The target is a non-specific serine/threonine protein kinase from Sneathia.

Target sequence: MEIGVSDTYIKISNVFIFDDYVIKEYYHRYDFVDHIVKNEMDINMRLLNLGISFIPKLLSVEKNMQKTKLAFKKIDGRTLASLKFSYMEFEEKFKIFMKILNMVKVLHINNLIHNDLSLANLMLNHDKEVYMIDFALSTSFNKKDSINDLNSLTYIGYKIFNVKFDIKADDIHNYIRKIGEIKYELLYKRGFKVKDL

Starting minibinder sequence: MLTEKEIDDMTAKELLEEILSFAKKKLNPEQFDIFKSLIEKAIENSDGSRSDFAISLAEYFLKVVGKSVDPEDKDQFIYLLIRFARKIN

Computed backbone of the complex, before any changes:
Amino acid sequence: MEIGVSDTYIKISNVFIFDDYVIKEYYHRYDFVDHIVKNEMDINMRLLNLGISFIPKLLSVEKNMQKTKLAFKKIDGRTLASLKFSYMEFEEKFKIFMKILNMVKVLHINNLIHNDLSLANLMLNHDKEVYMIDFALSTSFNKKDSINDLNSLTYIGYKIFNVKFDIKADDIHNYIRKIGEIKYELLYKRGFKVKDL
Amino acid sequence: MLTEKEIDDMTAKELLEEILSFAKKKLNPEQFDIFKSLIEKAIENSDGSRSDFAISLAEYFLKVVGKSVDPEDKDQFIYLLIRFARKIN
Repeated sequence: MEIGVSDTYIKISNVFIFDDYVIKEYYHRYDFVDHIVKNEMDINMRLLNLGISFIPKLLSVEKNMQKTKLAFKKIDGRTLASLKFSYMEFEEKFKIFMKILNMVKVLHINNLIHNDLSLANLMLNHDKEVYMIDFALSTSFNKKDSINDLNSLTYIGYKIFNVKFDIKADDIHNYIRKIGEIKYELLYKRGFKVKDL
Repeated sequence: MLTEKEIDDMTAKELLEEILSFAKKKLNPEQFDIFKSLIEKAIENSDGSRSDFAISLAEYFLKVVGKSVDPEDKDQFIYLLIRFARKIN
């Protein structure tokens, strides 16, 4: 067996996109990869068993000594990173943001932190439903680290509304309440910025 | 060698400093400049997946140092990258 050539490749994962499904392949070269794979599988199954539908449905798992393949039902839509929010009406943007906030609330209530909330890990389908993907960095809930998701939400809100804001909240419930309190400031600051130039 | 608890208590700034210090010890100057550029670009790409950039940085480092770094040091370095990825915004 020619060990030296194969052993120099350090590929950790690949994603393959098909018409009806997405396959994530993880390669078993390092111990941490096994933990990421197990974490993503266990979280997906746990959330689906709770009846949570805003995540990709895990269709199958194929595992051997060299790799694990996770097959997910394809979400028919686009990442938020690929959208131009400037073309959306404010009420539509606000509804999308509130859906995202409620999805994070559901995670935190169910003892999870996403830890990788970004425009690339949120998808919008043609029915305006929002999905959350990629739980590779997720952890169990703790109050200290739950702030990671709130900081990410503030950045996501900046990108959605094109307005920088700072929310001082120590949990998702207070964060949601405070976003509701500043709804018209989000609208007004955007209009105000245009006039102030 | 840092414990898992010590790493979990570190700020994003402290994690970055530790990651760069570790990379500087194991990489030659040219390799370190590339790694530093990659991590800086990843930090600036706030729309992107943090798991994807952490995996890409890990792949670059592991590809370059290969077998010259002990498995325990590799595992600790990757833990630092993952912890950092969770905290950046």

All structures and binding outcomes here are computed predictions, untested by experiment.

The first design combines E40->D in helix 3, S46->L in the following loop and K63->E in helix 4. E40 has no stable target contact, S46 hydrogen-bonds to and rests against target Y155, and K63 lies against target I10. The combination is expected to enhance affinity and becomes the parent for further edits. L46 keeps the Y155 contact without the hydrogen bond, E63 still meets I10, and D40 stays unengaged. Leucine may suit the aromatic ring better, but no edit can be credited alone.

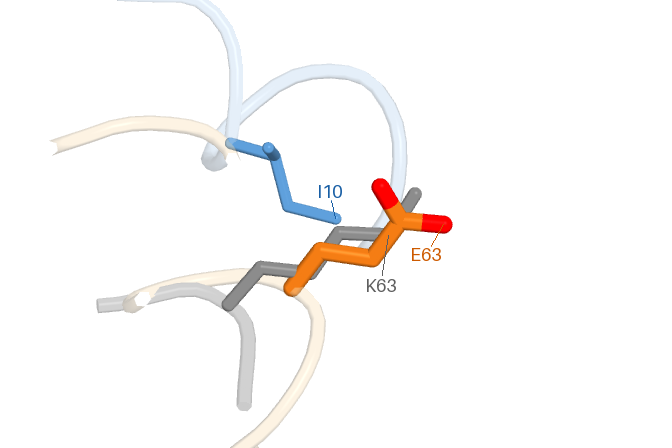
K63->E beside target I10, with the old side chain gray, the new one orange and the target blue. The close-ups each come from a single predicted structure, whose polar contacts are dashed; the text counts only contacts that most of the models share.

The second design makes D47->I, S51->L and N89->V. Loop residue D47 hydrogen-bonds to target Y155 and forms a salt bridge with K159, S51 in helix 4 bonds to target D116 and D134, and terminal N89 meets target N115 and N148. Affinity is expected to fall sharply, and no reliable complex emerges. Placing hydrocarbons at three polar contacts probably leaves their partners unsatisfied.

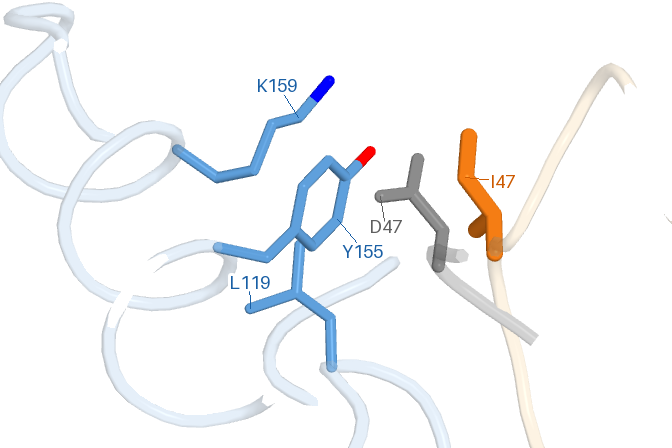
D47->I overlaid on the parent's pose, with target L119, Y155 and K159.

V64->T changes a helix 4 residue with no lasting target contact. This edit is expected to enhance affinity greatly, giving a new parent. T64 also lacks a stable partner, while elsewhere binder D9 pairs with target K144, binder I55 reaches target I36, and some other contacts lapse. The effect may be indirect, since contacts at position 64 do not explain it.

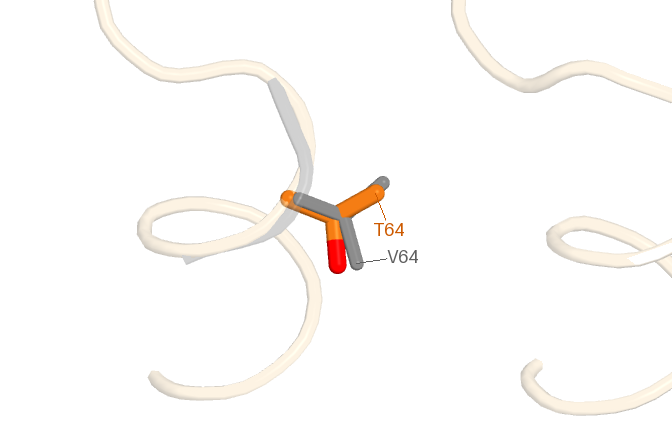
V64->T, with the earlier binder overlaid on the new pose and no target residue near enough to draw.

G48->L adds a side chain to a loop glycine whose backbone hydrogen-bonds to target S118. It is expected to reduce affinity substantially. The bond survives, but helix 4 loses contacts with target F32 and I36. Glycine's small size or backbone freedom may help seat that helix.

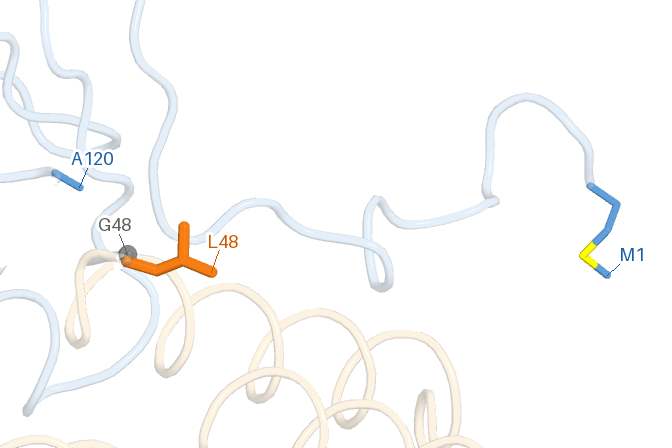
G48->L with target M1 and A120.

The next design pairs S51->K with E59->A in helix 4. S51 bonds to target D116 and D134 and touches L137, while E59 lies against target Y9, K11 and I12. A large reduction in affinity is expected. The binder shifts, with K51 forming a salt bridge to target D134 but approaching the like-charged K24, and A59 meeting target I10 and Y30. Lysine's bulk and charge may fit poorly here, although its effect is not isolated.

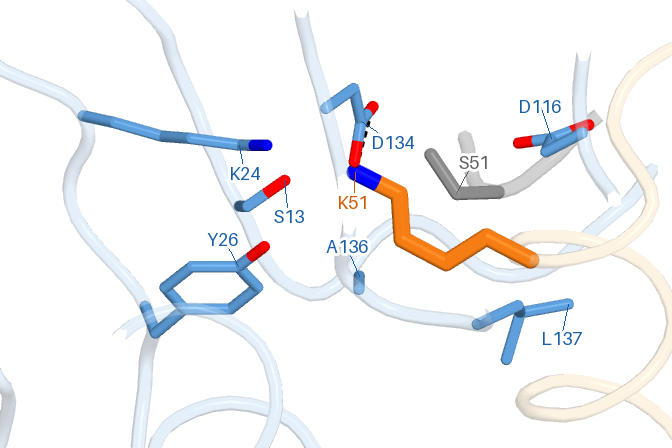
S51->K among target K24, D116, D134, A136 and L137.

E59->A is then combined with Y60->L. Besides its packing, E59 hydrogen-bonds to the backbone of target I12, whereas neighboring Y60 only grazes target Y9. The pair is expected to reduce affinity greatly. The binder cannot be placed with confidence, and either edit could be responsible.

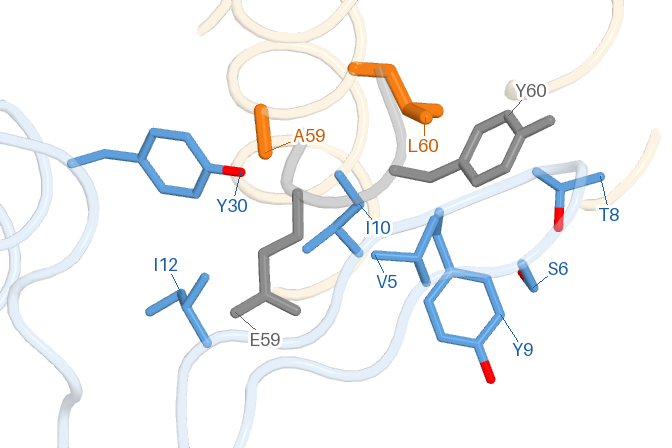
E59->A and Y60->L near target Y9, I10, I12 and Y30.

Another design joins E59->A and Y60->L, both beside target Y9, with S56->Q at a helix 4 position lacking a regular partner. Expected affinity is far below the parent's. The binding mode is again uncertain, so glutamine evidently does not compensate for the other edits.

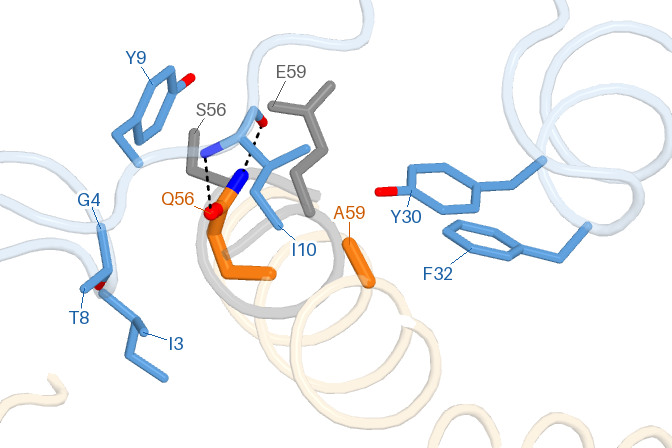
E59->A and S56->Q near target T8, Y9, I10 and Y30.

Y60->L alone replaces the tyrosine that brushes target Y9. It is expected to reduce affinity strongly, and yields no dependable complex. This edit could thus account for both preceding losses. So light a contact hardly explains the result, and the ring may instead support the binder's own fold.

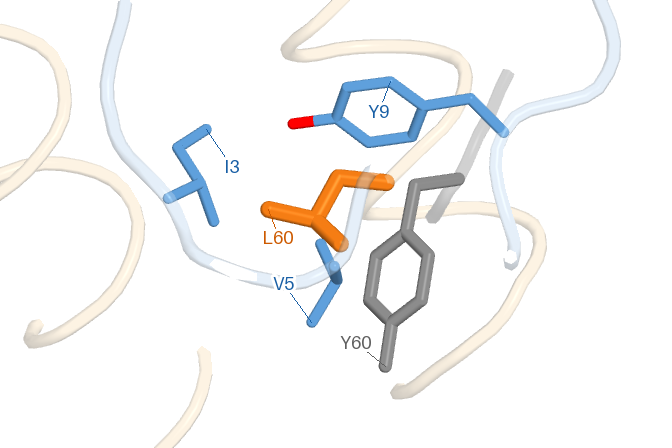
Y60->L with target I3, V5 and Y9.

L38->A, A58->L and I78->L alter helices 3, 4 and 5, respectively. L38 has no consistent target contact, while A58 and I78 both rest on target F32. Together the edits are expected to reduce affinity greatly. No bound arrangement is well defined; crowding around F32 and disturbed packing between the helices are both plausible causes.

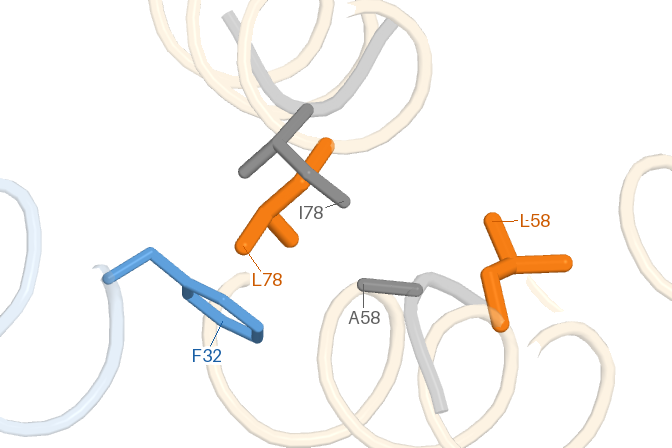
A58->L and I78->L overlaid on the parent's pose, beside target F32.

D47->Y comes with R86->L in helix 5. D47 engages target L119, A120, Y155 and K159, and R86 lies along target N115 and L137, bonding to the latter's backbone. Affinity is expected to drop steeply, with the binder's placement unresolved. Tyrosine cannot reproduce the salt bridge, nor leucine the side-chain hydrogen bond, and either loss may matter.

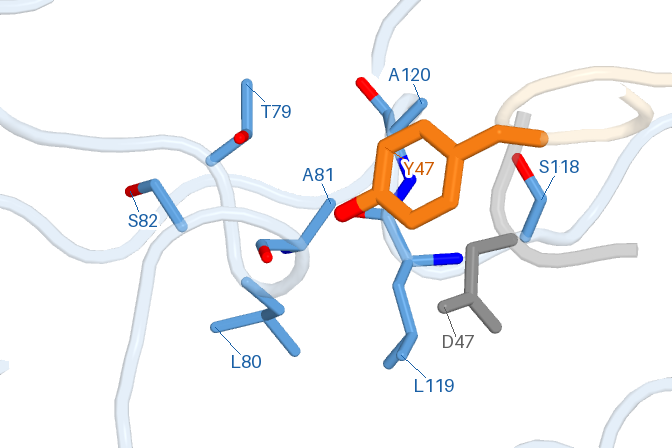
D47->Y overlaid on the parent's pose, near target A81, S118, L119 and A120.

The following design carries G48->F, E59->L and I82->V. G48 bonds to target S118, E59 contacts target Y9, K11 and I12, and I82 in helix 5 skims target L137. The set is expected to reduce affinity severely and gives no trustworthy pose. Bulk at position 48 is a likely contributor, given the earlier leucine result.

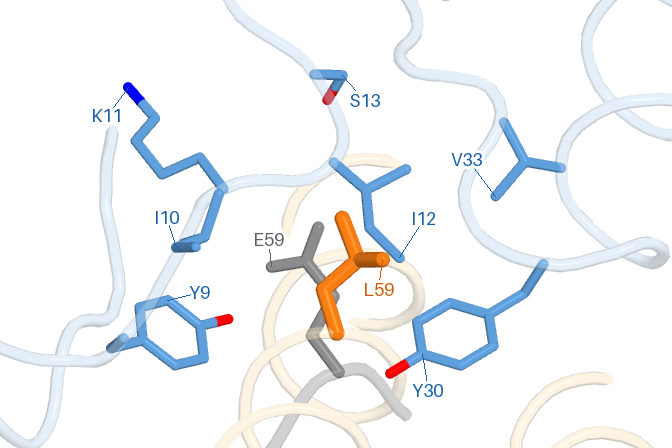
E59->L overlaid on the parent's pose, near target Y9, K11, I12 and Y30.

S56->N and E59->A change the unengaged serine and the glutamate bonded to the backbone of target I12. Affinity is expected to stay about the same, and the parent is kept. N56 lightly touches target S6 and I10, and A59 still meets I12. The glutamate therefore appears dispensable, at least alongside N56.

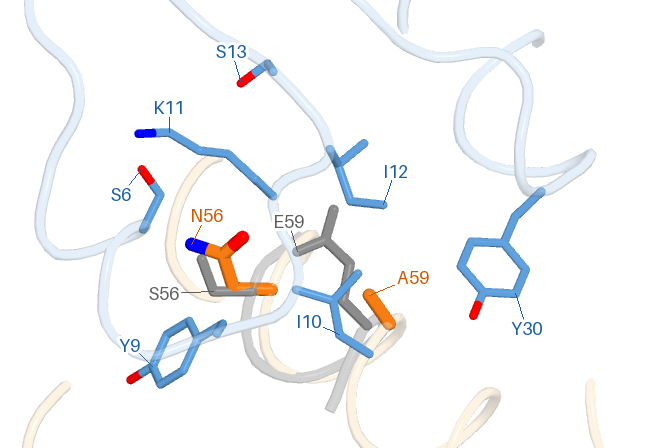
E59->A and S56->N near target S6, I10, K11 and I12.

I55->L alters a helix 4 residue lying against target I12 and I36. Expected affinity is essentially unchanged, so the edit is not retained. L55 keeps I12 and exchanges I36 for target F32, suggesting that this hydrophobic patch accepts either isomer.

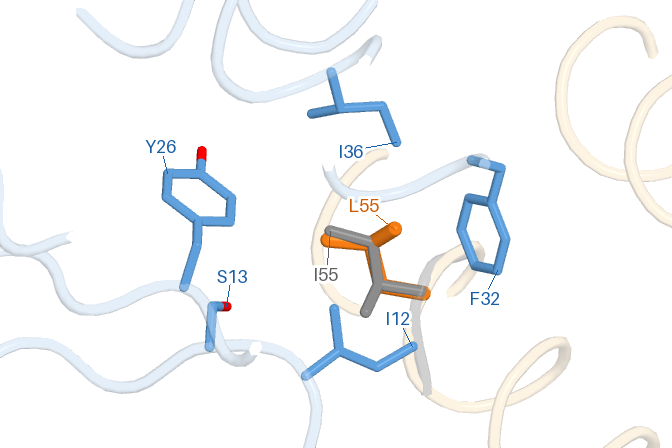
I55->L with target I12, F32 and I36.

E63->D is paired with N89->T. In the current parent, E63 forms a salt bridge with target R29 and a hydrogen bond with Y30, while N89 meets target N151 and S152. This design is expected to enhance affinity and becomes the parent. D63 keeps both interactions and adds packing and a backbone hydrogen bond with Y30, while T89 rests on S152. Binder E59 now also pairs with target R29, and binder L38 reaches target Y9. The shorter acid may draw helix 4 closer, though threonine could share the credit.

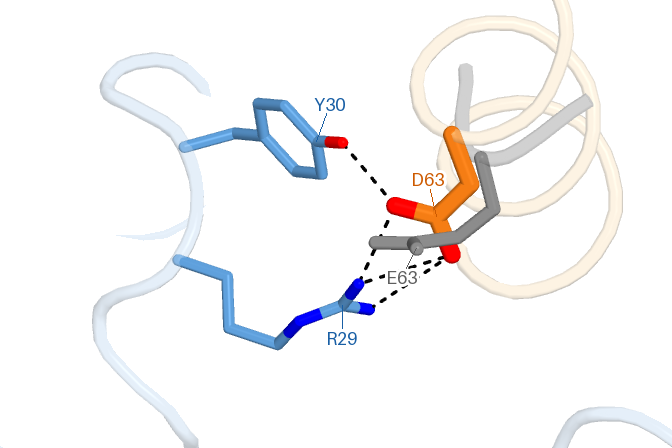
E63->D with target R29 and Y30.

R50->Y and R83->N replace arginines in helices 4 and 5. R50 forms a salt bridge with target D116 and bonds to target S152 and the L117 backbone; R83 pairs with target D145. The edits are expected to reduce affinity greatly. No convincing complex forms, plausibly because two acidic target residues lose their positive partners.

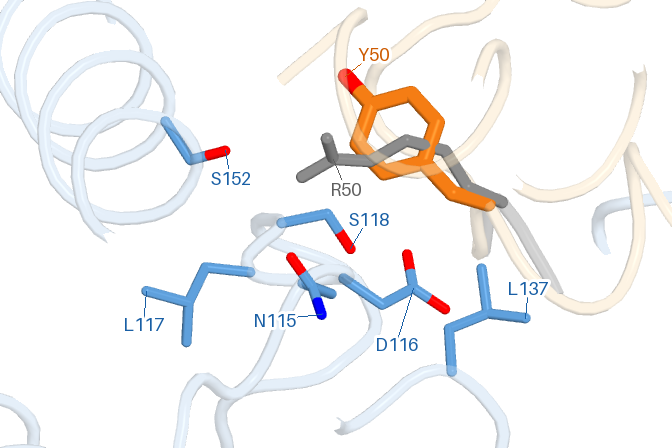
R50->Y overlaid on the parent's pose, near target D116, L117 and S152.

S56->Q and I88->R, the latter in the terminal loop, change residues without persistent target contacts. A large loss of affinity is expected. Neither new side chain engages the target, but binder L38, I55 and K87 lose contacts with target Y9, F32 and D145, respectively. The edited sites offer no direct explanation.

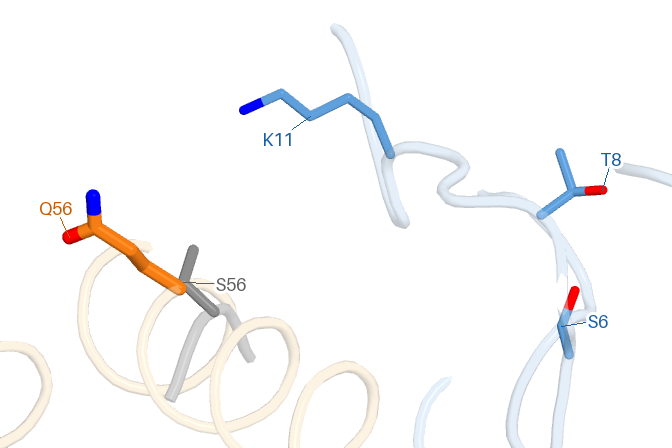
S56->Q with target S6, T8 and K11.

R50->P replaces the arginine that holds target D116 by both a salt bridge and a backbone hydrogen bond. It is expected to reduce affinity drastically, leaving no credible pose. Proline lacks both the charge and the backbone NH, so it probably dismantles this network.

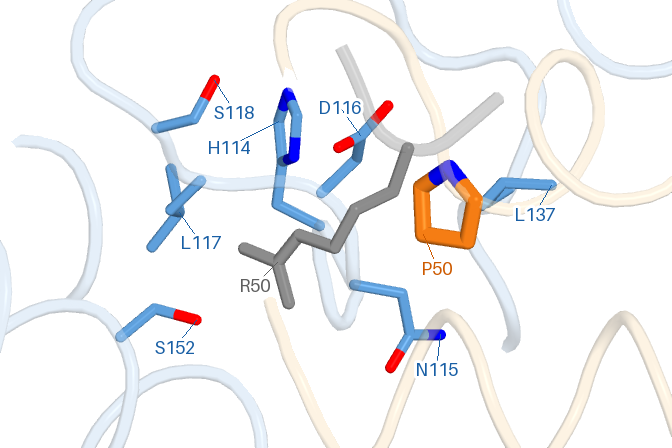
R50->P overlaid on the parent's pose, near target D116, L117 and S152.

L46->M, I55->V and K87->R are made together. L46 touches target Y155, I55 sits against target F32 and I36, and K87 in helix 5 bonds to target D145 and N148. The design is expected to reduce affinity. M46 retains Y155, V55 trades I36 for target I12, and R87 only brushes its partners, while binder R83 also loses its salt bridge to D145. Weaker charge pairing or the smaller valine may be responsible.

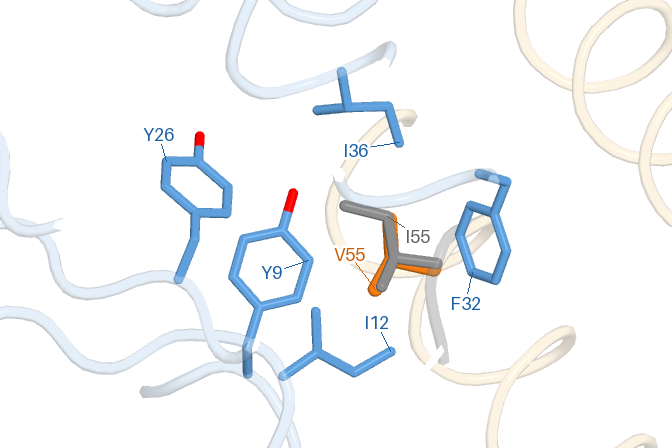
I55->V with target I12, F32 and I36.

The best design overall carries E40->D, S46->L, K63->D, V64->T and N89->T, which together are expected to enhance affinity greatly over the start. Its interface is confidently predicted, and its sequence is: MLTEKEIDDMTAKELLEEILSFAKKKLNPEQFDIFKSLIDKAIENLDGSRSDFAISLAEYFLDTVGKSVDPEDKDQFIYLLIRFARKIT

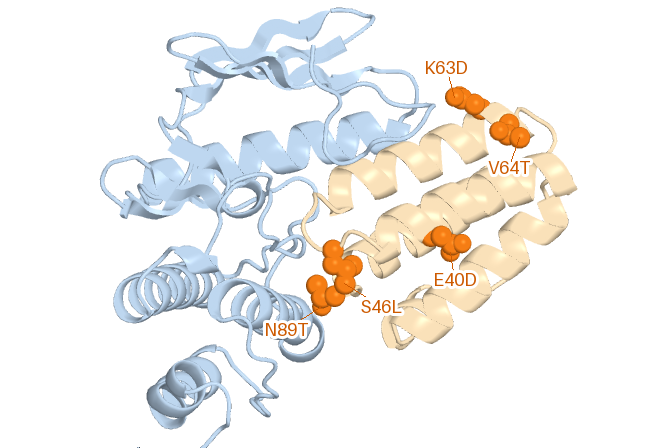
The final complex, with the target pale blue, the binder pale orange and side chains differing from the start as orange spheres.

The predictions favor a polar anchor at binder positions 47 to 51: aspartate at 47 facing target Y155 and K159, glycine at 48, arginine at 50 for target D116, and small hydrogen-bonding serines near target D134. Only positions 48 and 50 of this anchor are tested singly. Beside it, hydrophobic binder residues I55, A58, L62 and I78 surround target F32, with leucine also acceptable at 55. The favored design also places leucine 46 on target Y155, aspartate 63 against target R29 and Y30, R86 along target L137, and basic residues 83 and 87 near target D145.

The predictions also prefer tyrosine at 60 and threonine at 64, despite little direct contact, while position 59 appears more tolerant. They disfavor bulk at 48, proline at 50, leucine at 60, and combinations that strip polar contacts or enlarge residues 51 or 58.